# Reading substitutions on a minibinder for a four helix bundle protein

The target is a four helix bundle protein from Bacteroidota; the sequence shown may be one domain of it.

Target sequence: MDCGHLILSLPTNVVNHAYSAQLIKSSSSVGANYRATRRAKSKADFINKFKIVEEETDESLFFLELIVEFNKEKRDKIAILYKEGEEILKIIVASLKTLRK

Starting binder sequence: SEEEAREELERASDRAEALQERFRREQRDAVRRIFEIADSDDPSDEDIEEHLRLVNEVLDKRIYASLLPIAPAARYLASLDQ

Computed backbone of the complex, before any changes:
Amino acid sequence: MDCGHLILSLPTNVVNHAYSAQLIKSSSSVGANYRATRRAKSKADFINKFKIVEEETDESLFFLELIVEFNKEKRDKIAILYKEGEEILKIIVASLKTLRK
Amino acid sequence: SEEEAREELERASDRAEALQERFRREQRDAVRRIFEIADSDDPSDEDIEEHLRLVNEVLDKRIYASLLPIAPAARYLASLDQ
């Protein structure tokens, strides 16, 4: 399951709509900024874009936490996606640590 | 129909989960090496180059499979099954 498929699977209500809109924005920003790293003009530019990827990945995890609190029946599916996002975040953090050495 | 759309969403979700699990399994050694280099006190230039190559290879697949909106994610996932 990915963020888009999760969002489409949720019942329609005010809470889910609000949190899903935020998750769409943050997860789309992760992808967009990761793509942008391919066109970085310098090492410093690459690091700055990768920091945005880190921040937006972390924000995506936060909205997944909020979504699960109001959609307990989706807990197992959300947990799979959350764990994947945590691993992605750890890889990004490790890369930023290595690049700053 | 609404039922057909729901069934299609479930199939797409199952494919995405299977793909995520496949990547996680296939990339286990690469991820281990990524962290090994990151935890090194004095990595060589060659180690740093290897680290960045592995990070790009891992993230190219994992980010698009997990964190993208549905339409771009669906197109990306379809391209991987070719």
């Amino acid at each position: 399951m990915d963020c888009g498929h999760l969002i489409l699977s949720l019942p329609t209500n005010v809470v889910n709509h609000a949190y899903s809109a935020q998750l769409i924005k943050s997860s789309s920003s992760v992808g967009a900024n990761y793509r942008a790293t391919r066109r970085a003009k310098s090492k410093a530019d690459f690091i700055n874009k990768f920091k945005i990827v880190e921040e937006e990945t972390d924000e995506s995890l936060f909205f997944l936490e909020l979504i699960v609190e109001f959609n307990k029946e989706k807990r197992d599916k959300i947990a799979i996606l959350y764990k994947e996002g945590e691993e992605i975040l750890k890889i990004i953090v490790a890369s930023l640590k290595t690049l700053r050495k | 129909s609404e039922e057909e759309a729901r069934e299609e969403l479930e199939r797409a979700s199952d494919r995405a989960e299977a793909l995520q699990e496949r990547f996680r399994r296939e990339q286990r050694d690469a991820v281990r090496r990524i962290f090994e280099i990151a935890d090194s006190d004095d990595p060589s230039d060659e180690d740093i180059e290897e680290h960045l190559r592995l990070v790009n290879e891992v993230l190219d697949k994992r980010i698009y499979a997990s964190l993208l909106p549905i339409a771009p994610a669906a197109r990306y996932l379809a391209s991987l099954d070719q």

Every structure and every binding effect described here is a computed estimate, not a measurement, and would need experiments to confirm it.

## 1. Glu17→Asp, Ser40→Asp and Leu67→Glu

What happens when three binder positions become acidic? Glu17, in helix 1, packs against target Met1 and forms a salt bridge with target Lys77. Ser40, in the loop, hydrogen-bonds to Lys101 through its backbone. Leu67, in helix 2, packs against target Val30.

Prediction: The variant underperforms in silico, so the starting design remains the best design so far. Asp17 holds no steady contact, Asp40 keeps the backbone bond, and Glu67 trades its nonpolar contact for a salt bridge with target Arg35. Binder Leu9 also loses its contacts with His5, Leu8 and Ser9. The shorter acid at 17 may cost some contact, but the three effects cannot be separated.

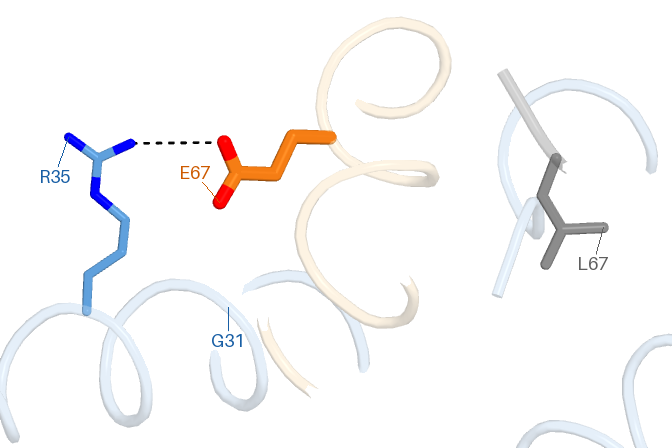
Close-up of Leu67→Glu, with the old side chain gray, the new one orange, and target residues Gly31 and Arg35 blue. In every panel, a dashed line is a polar contact in that particular model; a bond that most other predictions lack is treated as absent in the text.

## 2. Gln20→Leu, Asp29→Gly and Leu52→Met

Can two helix 1 substitutions and one in helix 2 work together? The side chain of Gln20 hydrogen-bonds to the backbone of target Met1. Asp29 has no steady target contact. Leu52, in helix 2, packs against target Leu99.

Prediction: The variant outperforms its parent in silico, and all three substitutions are carried forward. Leu20 now lies against target Glu84, Gly29 still touches nothing steadily, and Met52 reaches both Phe46 and Leu99. Binder Leu59 also gains Ile88. The added nonpolar contact at Met52 is a plausible contributor, though the gain belongs to the set.

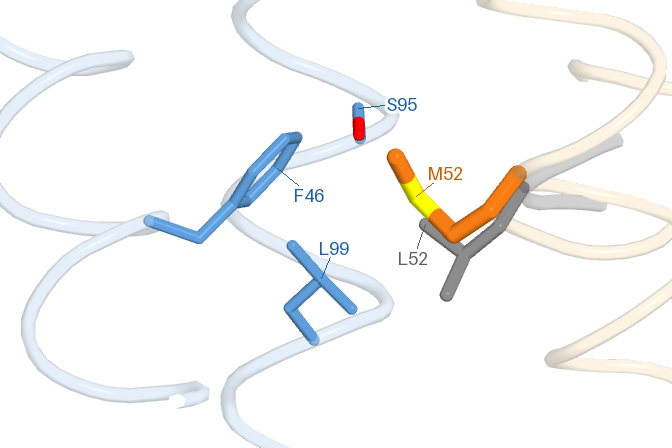
Close-up of Leu52→Met, with target residues Phe46, Ser95 and Leu99.

## 3. Glu17→Asp and Val55→Ile

Does a shorter acid at 17 pair well with a larger nonpolar residue at 55? Glu17 packs against target Met1 and pairs with Lys77. Val55, in helix 2, packs against target Phe50, Ile91 and Ser95.

Prediction: The variant is predicted to destabilize the complex, and the best design so far stays as it is. Yet Asp17 keeps the Lys77 salt bridge and adds contact with Ile80 and a hydrogen bond to the Met1 backbone, while Ile55 retains all three of its neighbors. Binder Ile34 does lose Ile91, but overall the contacts do not explain the result.

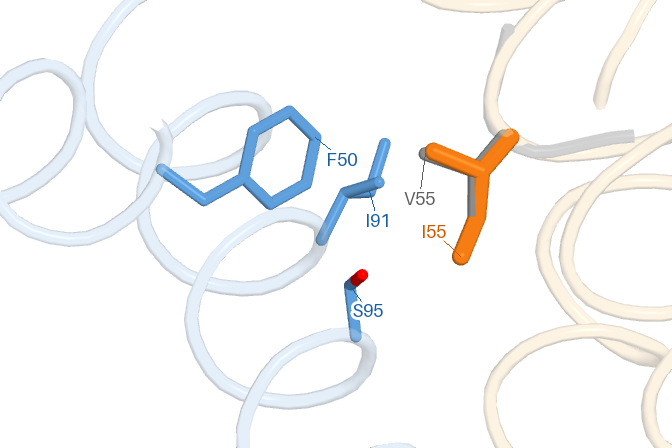
Close-up of Val55→Ile, with target residues Phe50, Ile91 and Ser95.

## 4. Glu17→Ile, Leu68→Tyr, Pro69→Tyr and Asp81→Ala

What do two tyrosines near the end of helix 2 do, alongside the loss of two acids? Glu17 touches target Met1 and pairs with Lys77. Leu68 makes only slight contact with Asp2 and Gly4, Pro69 packs against His5, and Asp81 just grazes His17.

Prediction: The variant outperforms the best design so far in silico, and all four substitutions are kept. Ile17 packs against Asp2 and His5. Tyr69 covers Asp2, Cys3 and Gly4 and hydrogen-bonds to Ser27, whereas Tyr68 and Ala81 make no steady contact. The larger, aromatic Tyr69 probably helps by offering more surface than proline, but no variant isolates it.

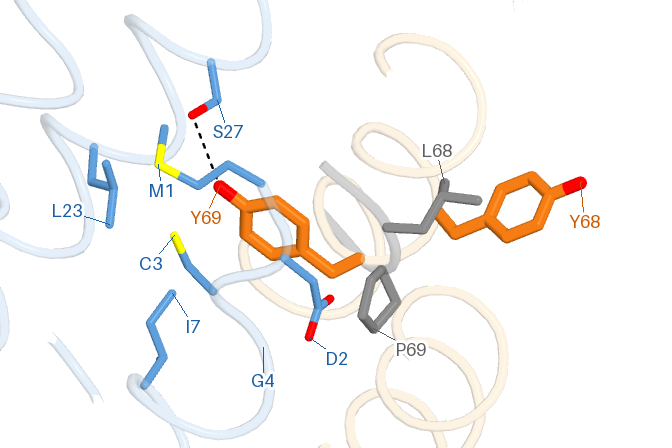
Close-up of Pro69→Tyr and Leu68→Tyr, with target residues Met1, Asp2, Cys3, Gly4, Ile7, Leu23 and Ser27.

## 5. Leu9→Ile and Tyr76→Ala

How much depends on the shape of residue 9 and the ring of residue 76? Leu9, in helix 1, packs against target Gly4 and Leu8. Tyr76, in helix 2, packs against Ile7 and Leu8.

Prediction: The variant underperforms in silico; neither substitution is kept. The binder shifts on the target, and both new residues lose steady contact. Binder Glu10 gains salt bridges with Lys74 and Lys77, and Asp14 gains one with Lys77. These charge pairs apparently do not make up for the lost nonpolar contact, to which the small Ala76 can add little.

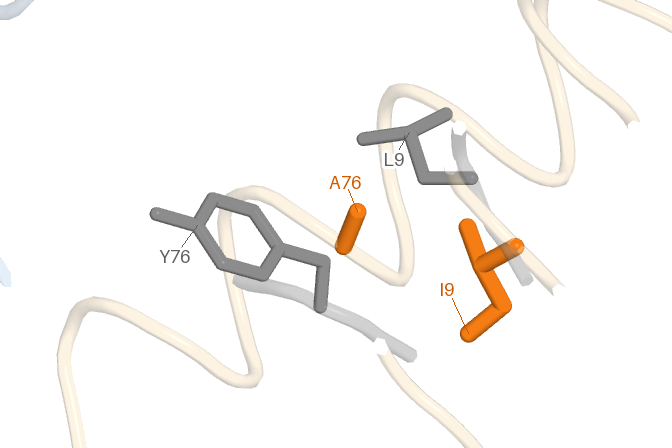
Close-up of Leu9→Ile and Tyr76→Ala, with no target residue close enough to be drawn.

## 6. Leu9→Phe and Met52→Phe

Would aromatic rings suit these two nonpolar positions? Leu9 packs against target Gly4 and Leu8, and Met52 against Phe46 and Leu99.

Prediction: The variant is predicted to destabilize the complex, leaving the best design so far in place. Phe9 finds no steady contact. Phe52 packs against Ser95, Thr98 and Leu99 but loses Phe46. Binder Arg6 and Glu10 also lose Leu8. A bulky ring may fit poorly at one or both positions; this pairing cannot say which.

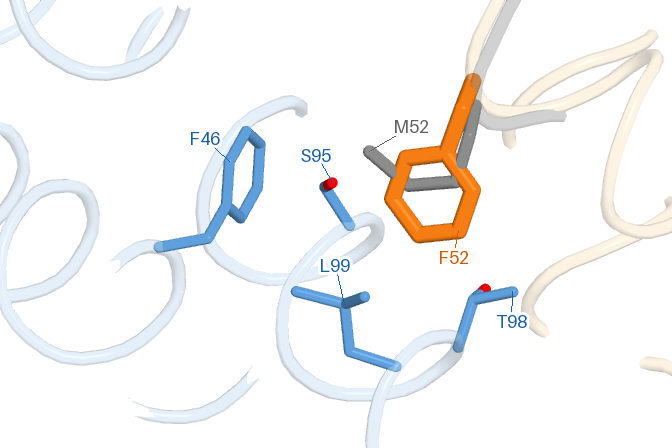
Close-up of Met52→Phe, with target residues Phe46, Ser95, Thr98 and Leu99.

## 7. His51→Phe, Ser66→Gln, Tyr76→Phe and Leu80→Glu

What follows from four changes along helix 2? His51 packs against target Ala94, Ser95 and Thr98. Ser66 touches Met1, and its side chain hydrogen-bonds to that residue's backbone. Tyr76 packs against Ile7 and Leu8, while Leu80 lightly meets Thr12 and His17.

Prediction: The variant underperforms in silico and is set aside. The pose shifts. Phe51 keeps Ser95 and Thr98, Gln66 makes only slight contact with Val30 and Ile88, and both Phe76 and Glu80 now lie against Lys74. Losing the Ser66 hydrogen bond may contribute, but four substitutions share the result.

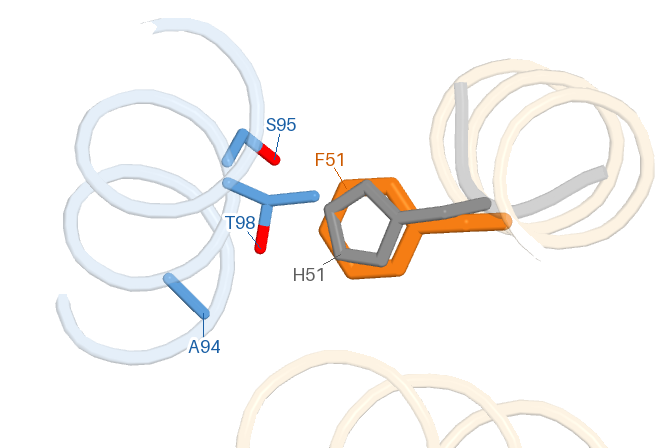
Close-up of His51→Phe, with target residues Ala94, Ser95 and Thr98.

## 8. Asn56→His, Asp60→Leu, Arg62→Gly and Ile70→Met

Can helix 2 give up two charged side chains? Asn56 hydrogen-bonds to target Tyr34 through its backbone. Asp60 packs against and hydrogen-bonds to Tyr34, and forms a salt bridge with Arg38. Arg62 pairs with Glu87, and Ile70 packs against Ser27 and Ser28.

Prediction: The variant underperforms by a wide margin in silico, and nothing is carried forward. His56 gains side-chain contact with Tyr34 and Phe46, and Met70 moves to Ile24. Leu60 and Gly62, however, make only slight contact. Neither can form the salt bridge it replaces, which is a likely part of the large loss.

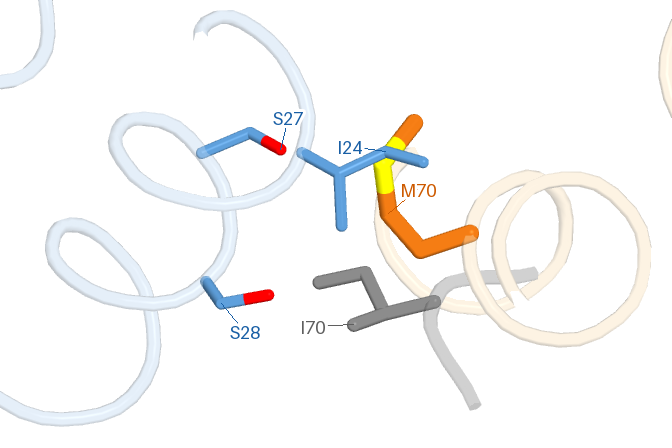
Close-up of Ile70→Met, with target residues Ile24, Ser27 and Ser28.

## 9. Ala16→Val and Leu80→Ile

Do two modest nonpolar exchanges matter? Ala16, in helix 1, packs against target Asp2. Leu80, near the end of helix 2, makes slight contact with Thr12 and His17.

Prediction: The variant is predicted to leave the complex about as stable as before, so the best design so far is retained. Val16 still meets Asp2, and Ile80 packs more firmly against Thr12 and His17. Elsewhere, the Ser66 hydrogen bond to Met1 disappears. Small gains and losses may roughly cancel.

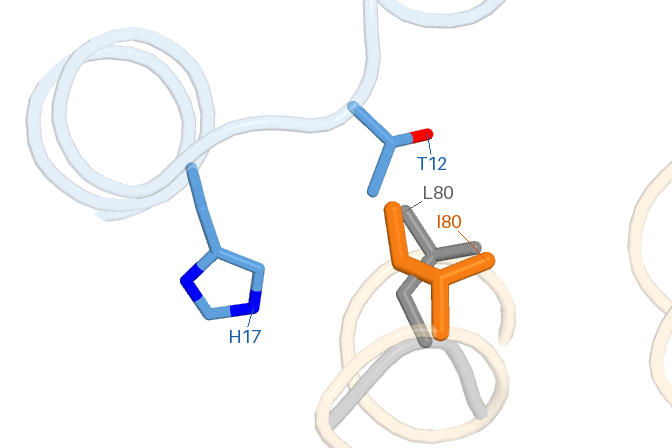
Close-up of Leu80→Ile, with target residues Thr12 and His17.

## 10. Met52→Ile and Asp60→Tyr

Can an aromatic ring replace the acid facing Tyr34 and Arg38? Asp60 packs against and hydrogen-bonds to target Tyr34 and pairs with Arg38. Met52 packs against Phe46 and Leu99.

Prediction: The variant is predicted to destabilize the complex strongly; both substitutions are dropped. Ile52 keeps Leu99 but loses Phe46. Tyr60 packs against Tyr34 and Arg38 and retains a backbone hydrogen bond to Tyr34, but it has no negative charge for Arg38. That missing charge is a reasonable suspect, with Ile52 perhaps adding to the loss.

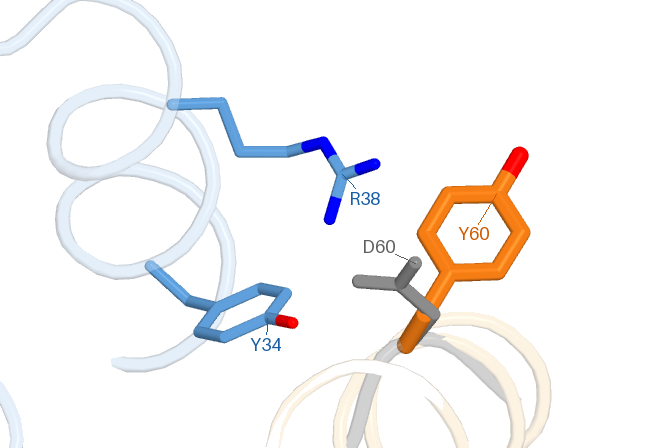
Close-up of Asp60→Tyr, with target residues Tyr34 and Arg38.

## 11. Arg24→Ala, Phe35→Thr, Asp60→Gly and Leu80→Phe

What if charged and aromatic side chains are cut back together? Arg24, in helix 1, forms a salt bridge with target Glu84. Phe35 packs against Lys90, Ile91 and Ala94. Asp60 engages Tyr34 and Arg38, and Leu80 lightly touches Thr12 and His17.

Prediction: In silico this variant falls far short of the best design so far, which is unchanged. Ala24 and Thr35 have no steady contact, Gly60 keeps only a backbone hydrogen bond to Tyr34, and Phe80 packs against Lys74. Two salt bridges and an aromatic contact vanish together, a likely but undivided explanation.

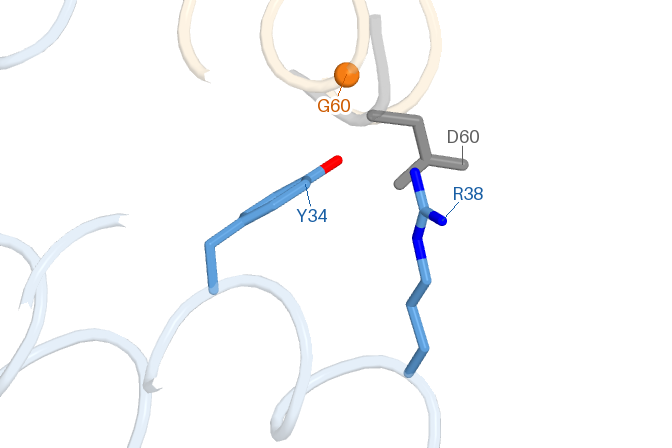
Close-up of Asp60→Gly, with target residues Tyr34 and Arg38.

## 12. Glu10→Gln and Tyr76→Ile

Is a neutral polar residue at 10 compatible with an aliphatic one at 76? Glu10, in helix 1, packs against target His5 and Leu8. Tyr76 packs against Ile7 and Leu8.

Prediction: The variant underperforms in silico, and neither substitution is retained. The pose shifts: Gln10 hydrogen-bonds to Lys77, while Ile76 makes only slight contact with Lys74. Binder Arg6 and Leu9 lose Leu8 as well. The loss of nonpolar contact around Leu8 probably outweighs the new hydrogen bond.

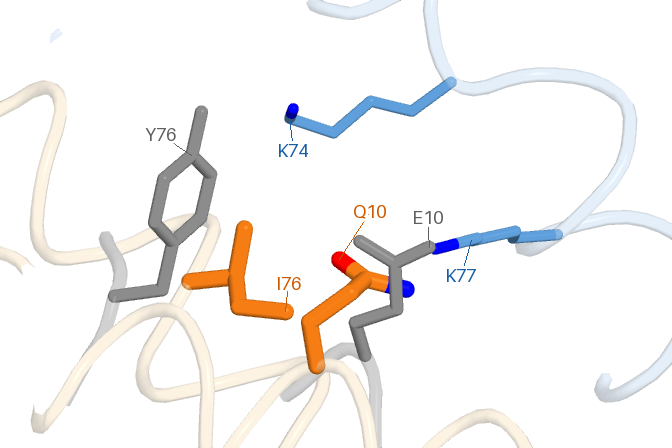
Close-up of Glu10→Gln and Tyr76→Ile, with target residues Lys74 and Lys77.

## 13. Pro43→Ile and Ala81→Val

Can the loop and the end of helix 2 take larger aliphatic residues? Pro43, in the loop, packs against target Lys101. Ala81 has no steady contact.

Prediction: The variant is predicted to destabilize the complex, so both original residues stay. Ile43 still packs against Lys101 and Val81 still touches nothing steadily, yet the pose shifts and binder Arg6 and Leu9 lose their contacts with the target. Arg24 also comes close to Lys83, which carries the same charge. The contacts at the edited positions do not explain the shift.

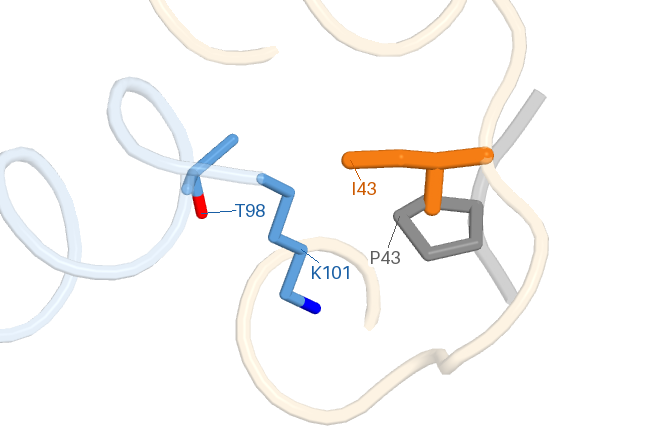
Close-up of Pro43→Ile, with target residues Thr98 and Lys101.

## 14. Ile17→Leu, Ile48→Asn and Ser66→Ala

How do an isomer swap, a polar replacement and a lost hydroxyl combine? Ile17 packs against target Asp2 and His5. Ile48, in helix 2, packs against Thr98. Ser66 touches Met1 and hydrogen-bonds to its backbone.

Prediction: The variant underperforms in silico; the best design so far holds. Leu17 moves to Lys77 and Ile80, Asn48 only grazes Thr98, and Ala66 makes slight contact with Ile88. Alanine cannot replace serine's side-chain hydrogen bond, which may account for part of the loss.

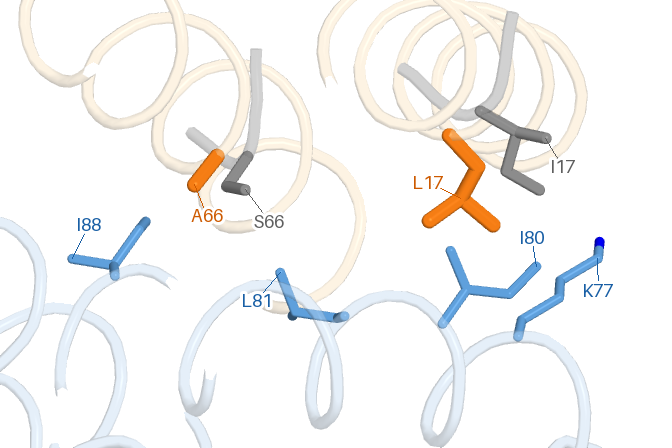
Close-up of Ile17→Leu and Ser66→Ala, with target residues Lys77, Ile80, Leu81 and Ile88.

## 15. Ser13→Asp, Phe35→Leu and Ile37→Val

What does a new negative charge do in helix 1 while two nonpolar residues shrink? Ser13 packs against target Gly4 and His5, and its side chain hydrogen-bonds to the His5 backbone. Phe35 packs against Lys90, Ile91 and Ala94. Ile37 barely meets Thr98 and Lys101.

Prediction: The variant is predicted to destabilize the complex and is not adopted. As the pose shifts, Asp13 pairs with Lys77 instead of holding Gly4 and His5. Leu35 keeps only Lys90, and Val37 gains a backbone hydrogen bond to Lys101. The smaller, non-aromatic Leu35 may cover too little of the target.

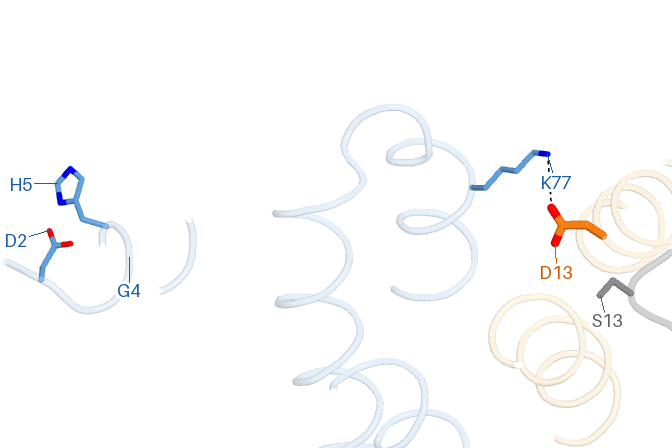
Close-up of Ser13→Asp, with target residues Asp2, Gly4, His5 and Lys77.

## 16. Leu9→Phe and Asp60→Leu

Can nonpolar bulk serve at both 9 and 60? Leu9 packs against target Gly4 and Leu8. Asp60 packs against and hydrogen-bonds to Tyr34 and pairs with Arg38.

Prediction: The variant underperforms in silico, and the best design so far remains. The pose shifts, with Phe9 now against Lys74. Leu60 still packs against Tyr34 but cannot pair with Arg38. The lost charge pair is a likely factor, although Phe9 changes the contacts too.

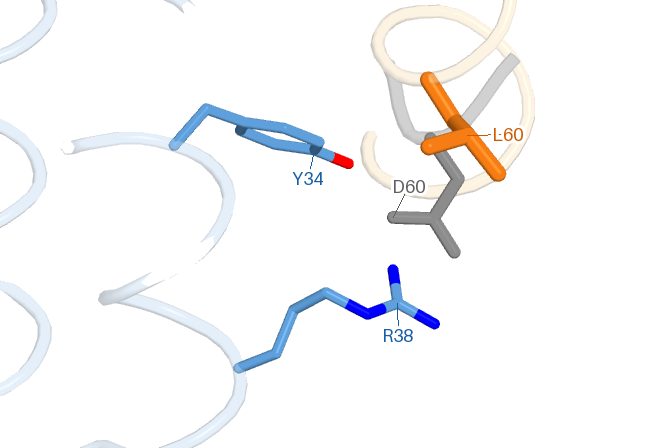
Close-up of Asp60→Leu, with target residues Tyr34 and Arg38.

## 17. Val55→Ile and Ile63→Leu

Are aliphatic residues interchangeable in the middle of helix 2? Val55 packs against target Phe50, Ile91 and Ser95. Ile63 packs against Val30 and Tyr34.

Prediction: The variant is predicted to destabilize the complex by a large margin, and it is rejected. Ile55 loses Phe50, while Leu63 keeps its neighbors and adds Ile88. In helix 1, Glu10 loses His5 and Leu8, and Ser13 loses its hydrogen bond to the His5 backbone. Side-chain shape may matter here, but these contacts do not fully explain so large a drop.

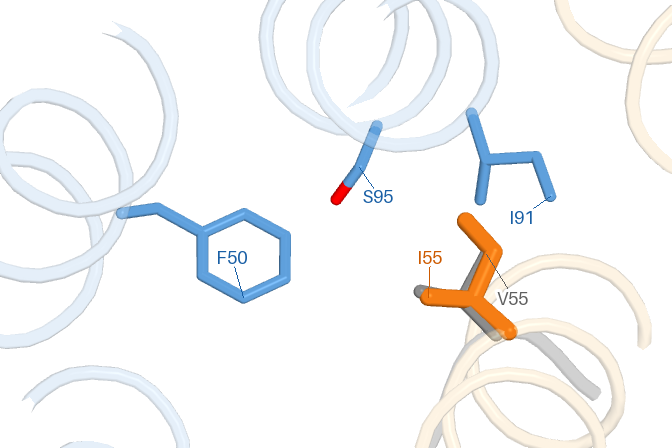
Close-up of Val55→Ile, with target residues Phe50, Ile91 and Ser95.

## 18. Glu10→Leu and Ala74→Glu

What if an acid leaves helix 1 and another enters helix 2? Glu10 packs against target His5 and Leu8. Ala74 makes slight contact with Ile24.

Prediction: The variant outperforms the best design so far in silico, and both substitutions are carried forward. Leu10 packs against Leu8, and Glu74 lies against Ile24. Ser13 no longer packs against His5, and Tyr69 loses its hydrogen bond to Ser27. Nonpolar Leu10 is probably a better match for Leu8 than a charged residue, though Glu74 may share the credit.

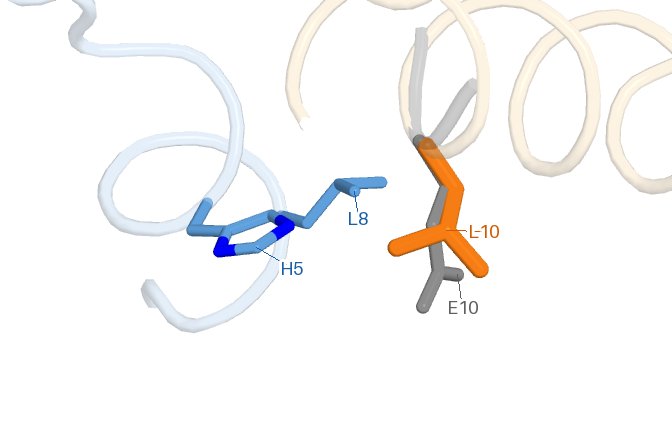
Close-up of Glu10→Leu, with target residues His5 and Leu8.

## 19. Asn56→Phe and Leu67→Glu

Can helix 2 gain both an aromatic ring and a charge? Asn56 hydrogen-bonds to target Tyr34 through its backbone. Leu67 packs against Gly31.

Prediction: The variant performs about as well in silico as the best design so far, which is left unchanged. Phe56 keeps the backbone bond and packs against Tyr34, Arg38 and Phe46; Glu67 forms a salt bridge with Arg35. Binder Val31 loses Ile91, and Ile70 trades Ile24 for Ser27 and Ser28. New and lost contacts may offset each other.

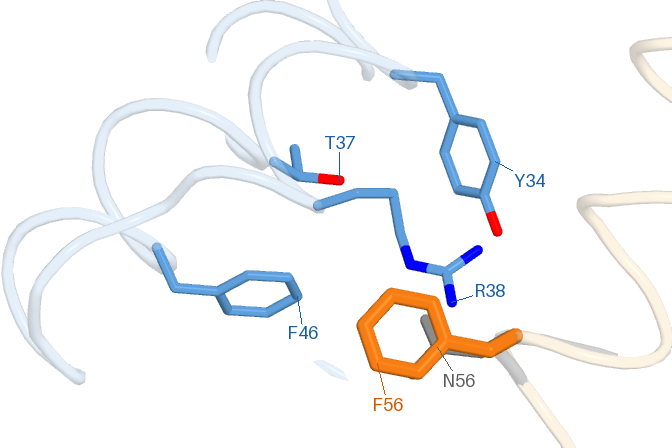
Close-up of Asn56→Phe, with target residues Tyr34, Thr37, Arg38 and Phe46.

## What this target wants from a binder

The overall best is the design from variant 18, predicted to be far better than the start. It combines Glu10→Leu, Glu17→Ile, Gln20→Leu, Asp29→Gly, Leu52→Met, Leu68→Tyr, Pro69→Tyr, Ala74→Glu and Asp81→Ala.

Final binder sequence: SEEEAREELLRASDRAIALLERFRREQRGAVRRIFEIADSDDPSDEDIEEHMRLVNEVLDKRIYASLYYIAPAERYLASLAQ

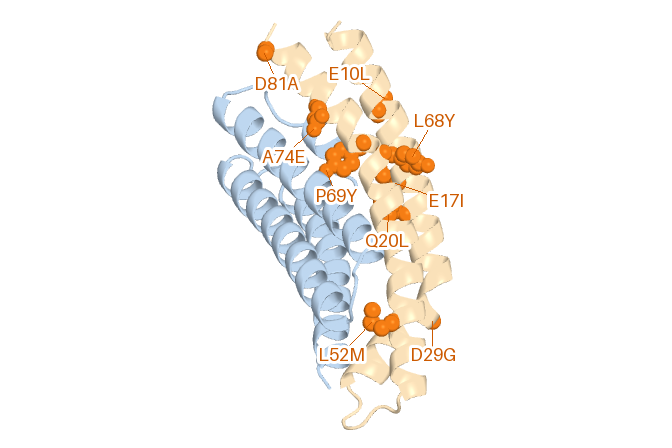
The whole final complex, with the target pale blue, the binder pale orange, and the side chains that differ from the start shown as orange spheres.

The predictions favor nonpolar side chains in helix 1 facing the start of the target: Leu9 and Leu10 near Leu8, and Ile17 near Asp2 and His5. Farther along, Phe35 covers Lys90, Ile91 and Ala94; both smaller replacements appear in losing variants.

In helix 2, they favor Met52 against Phe46 and Leu99, Val55 against Phe50, Ile91 and Ser95, and aromatic residues at 69 and 76. Tyr76 touches Ile7 and Leu8, and all three of its replacements, even Phe, come in losing sets.

Polar groups matter where they have partners. Asp60 meets Tyr34 and Arg38, and every variant that removes its acid loses, often heavily. Ser66 suits the Met1 backbone, while Arg24 and Arg62 pair with Glu84 and Glu87.

The predictions advise against removing the charge at 60, enlarging Leu9 to Phe, or assuming that a similar aliphatic residue will do at 55. New salt bridges with Lys77 do not rescue variants that lose contacts near Leu8. Positions 16, 56, 67 and 80 look more tolerant, since some changes there are neutral. Because every variant combines substitutions, these lessons are leads for single-substitution tests, not settled rules.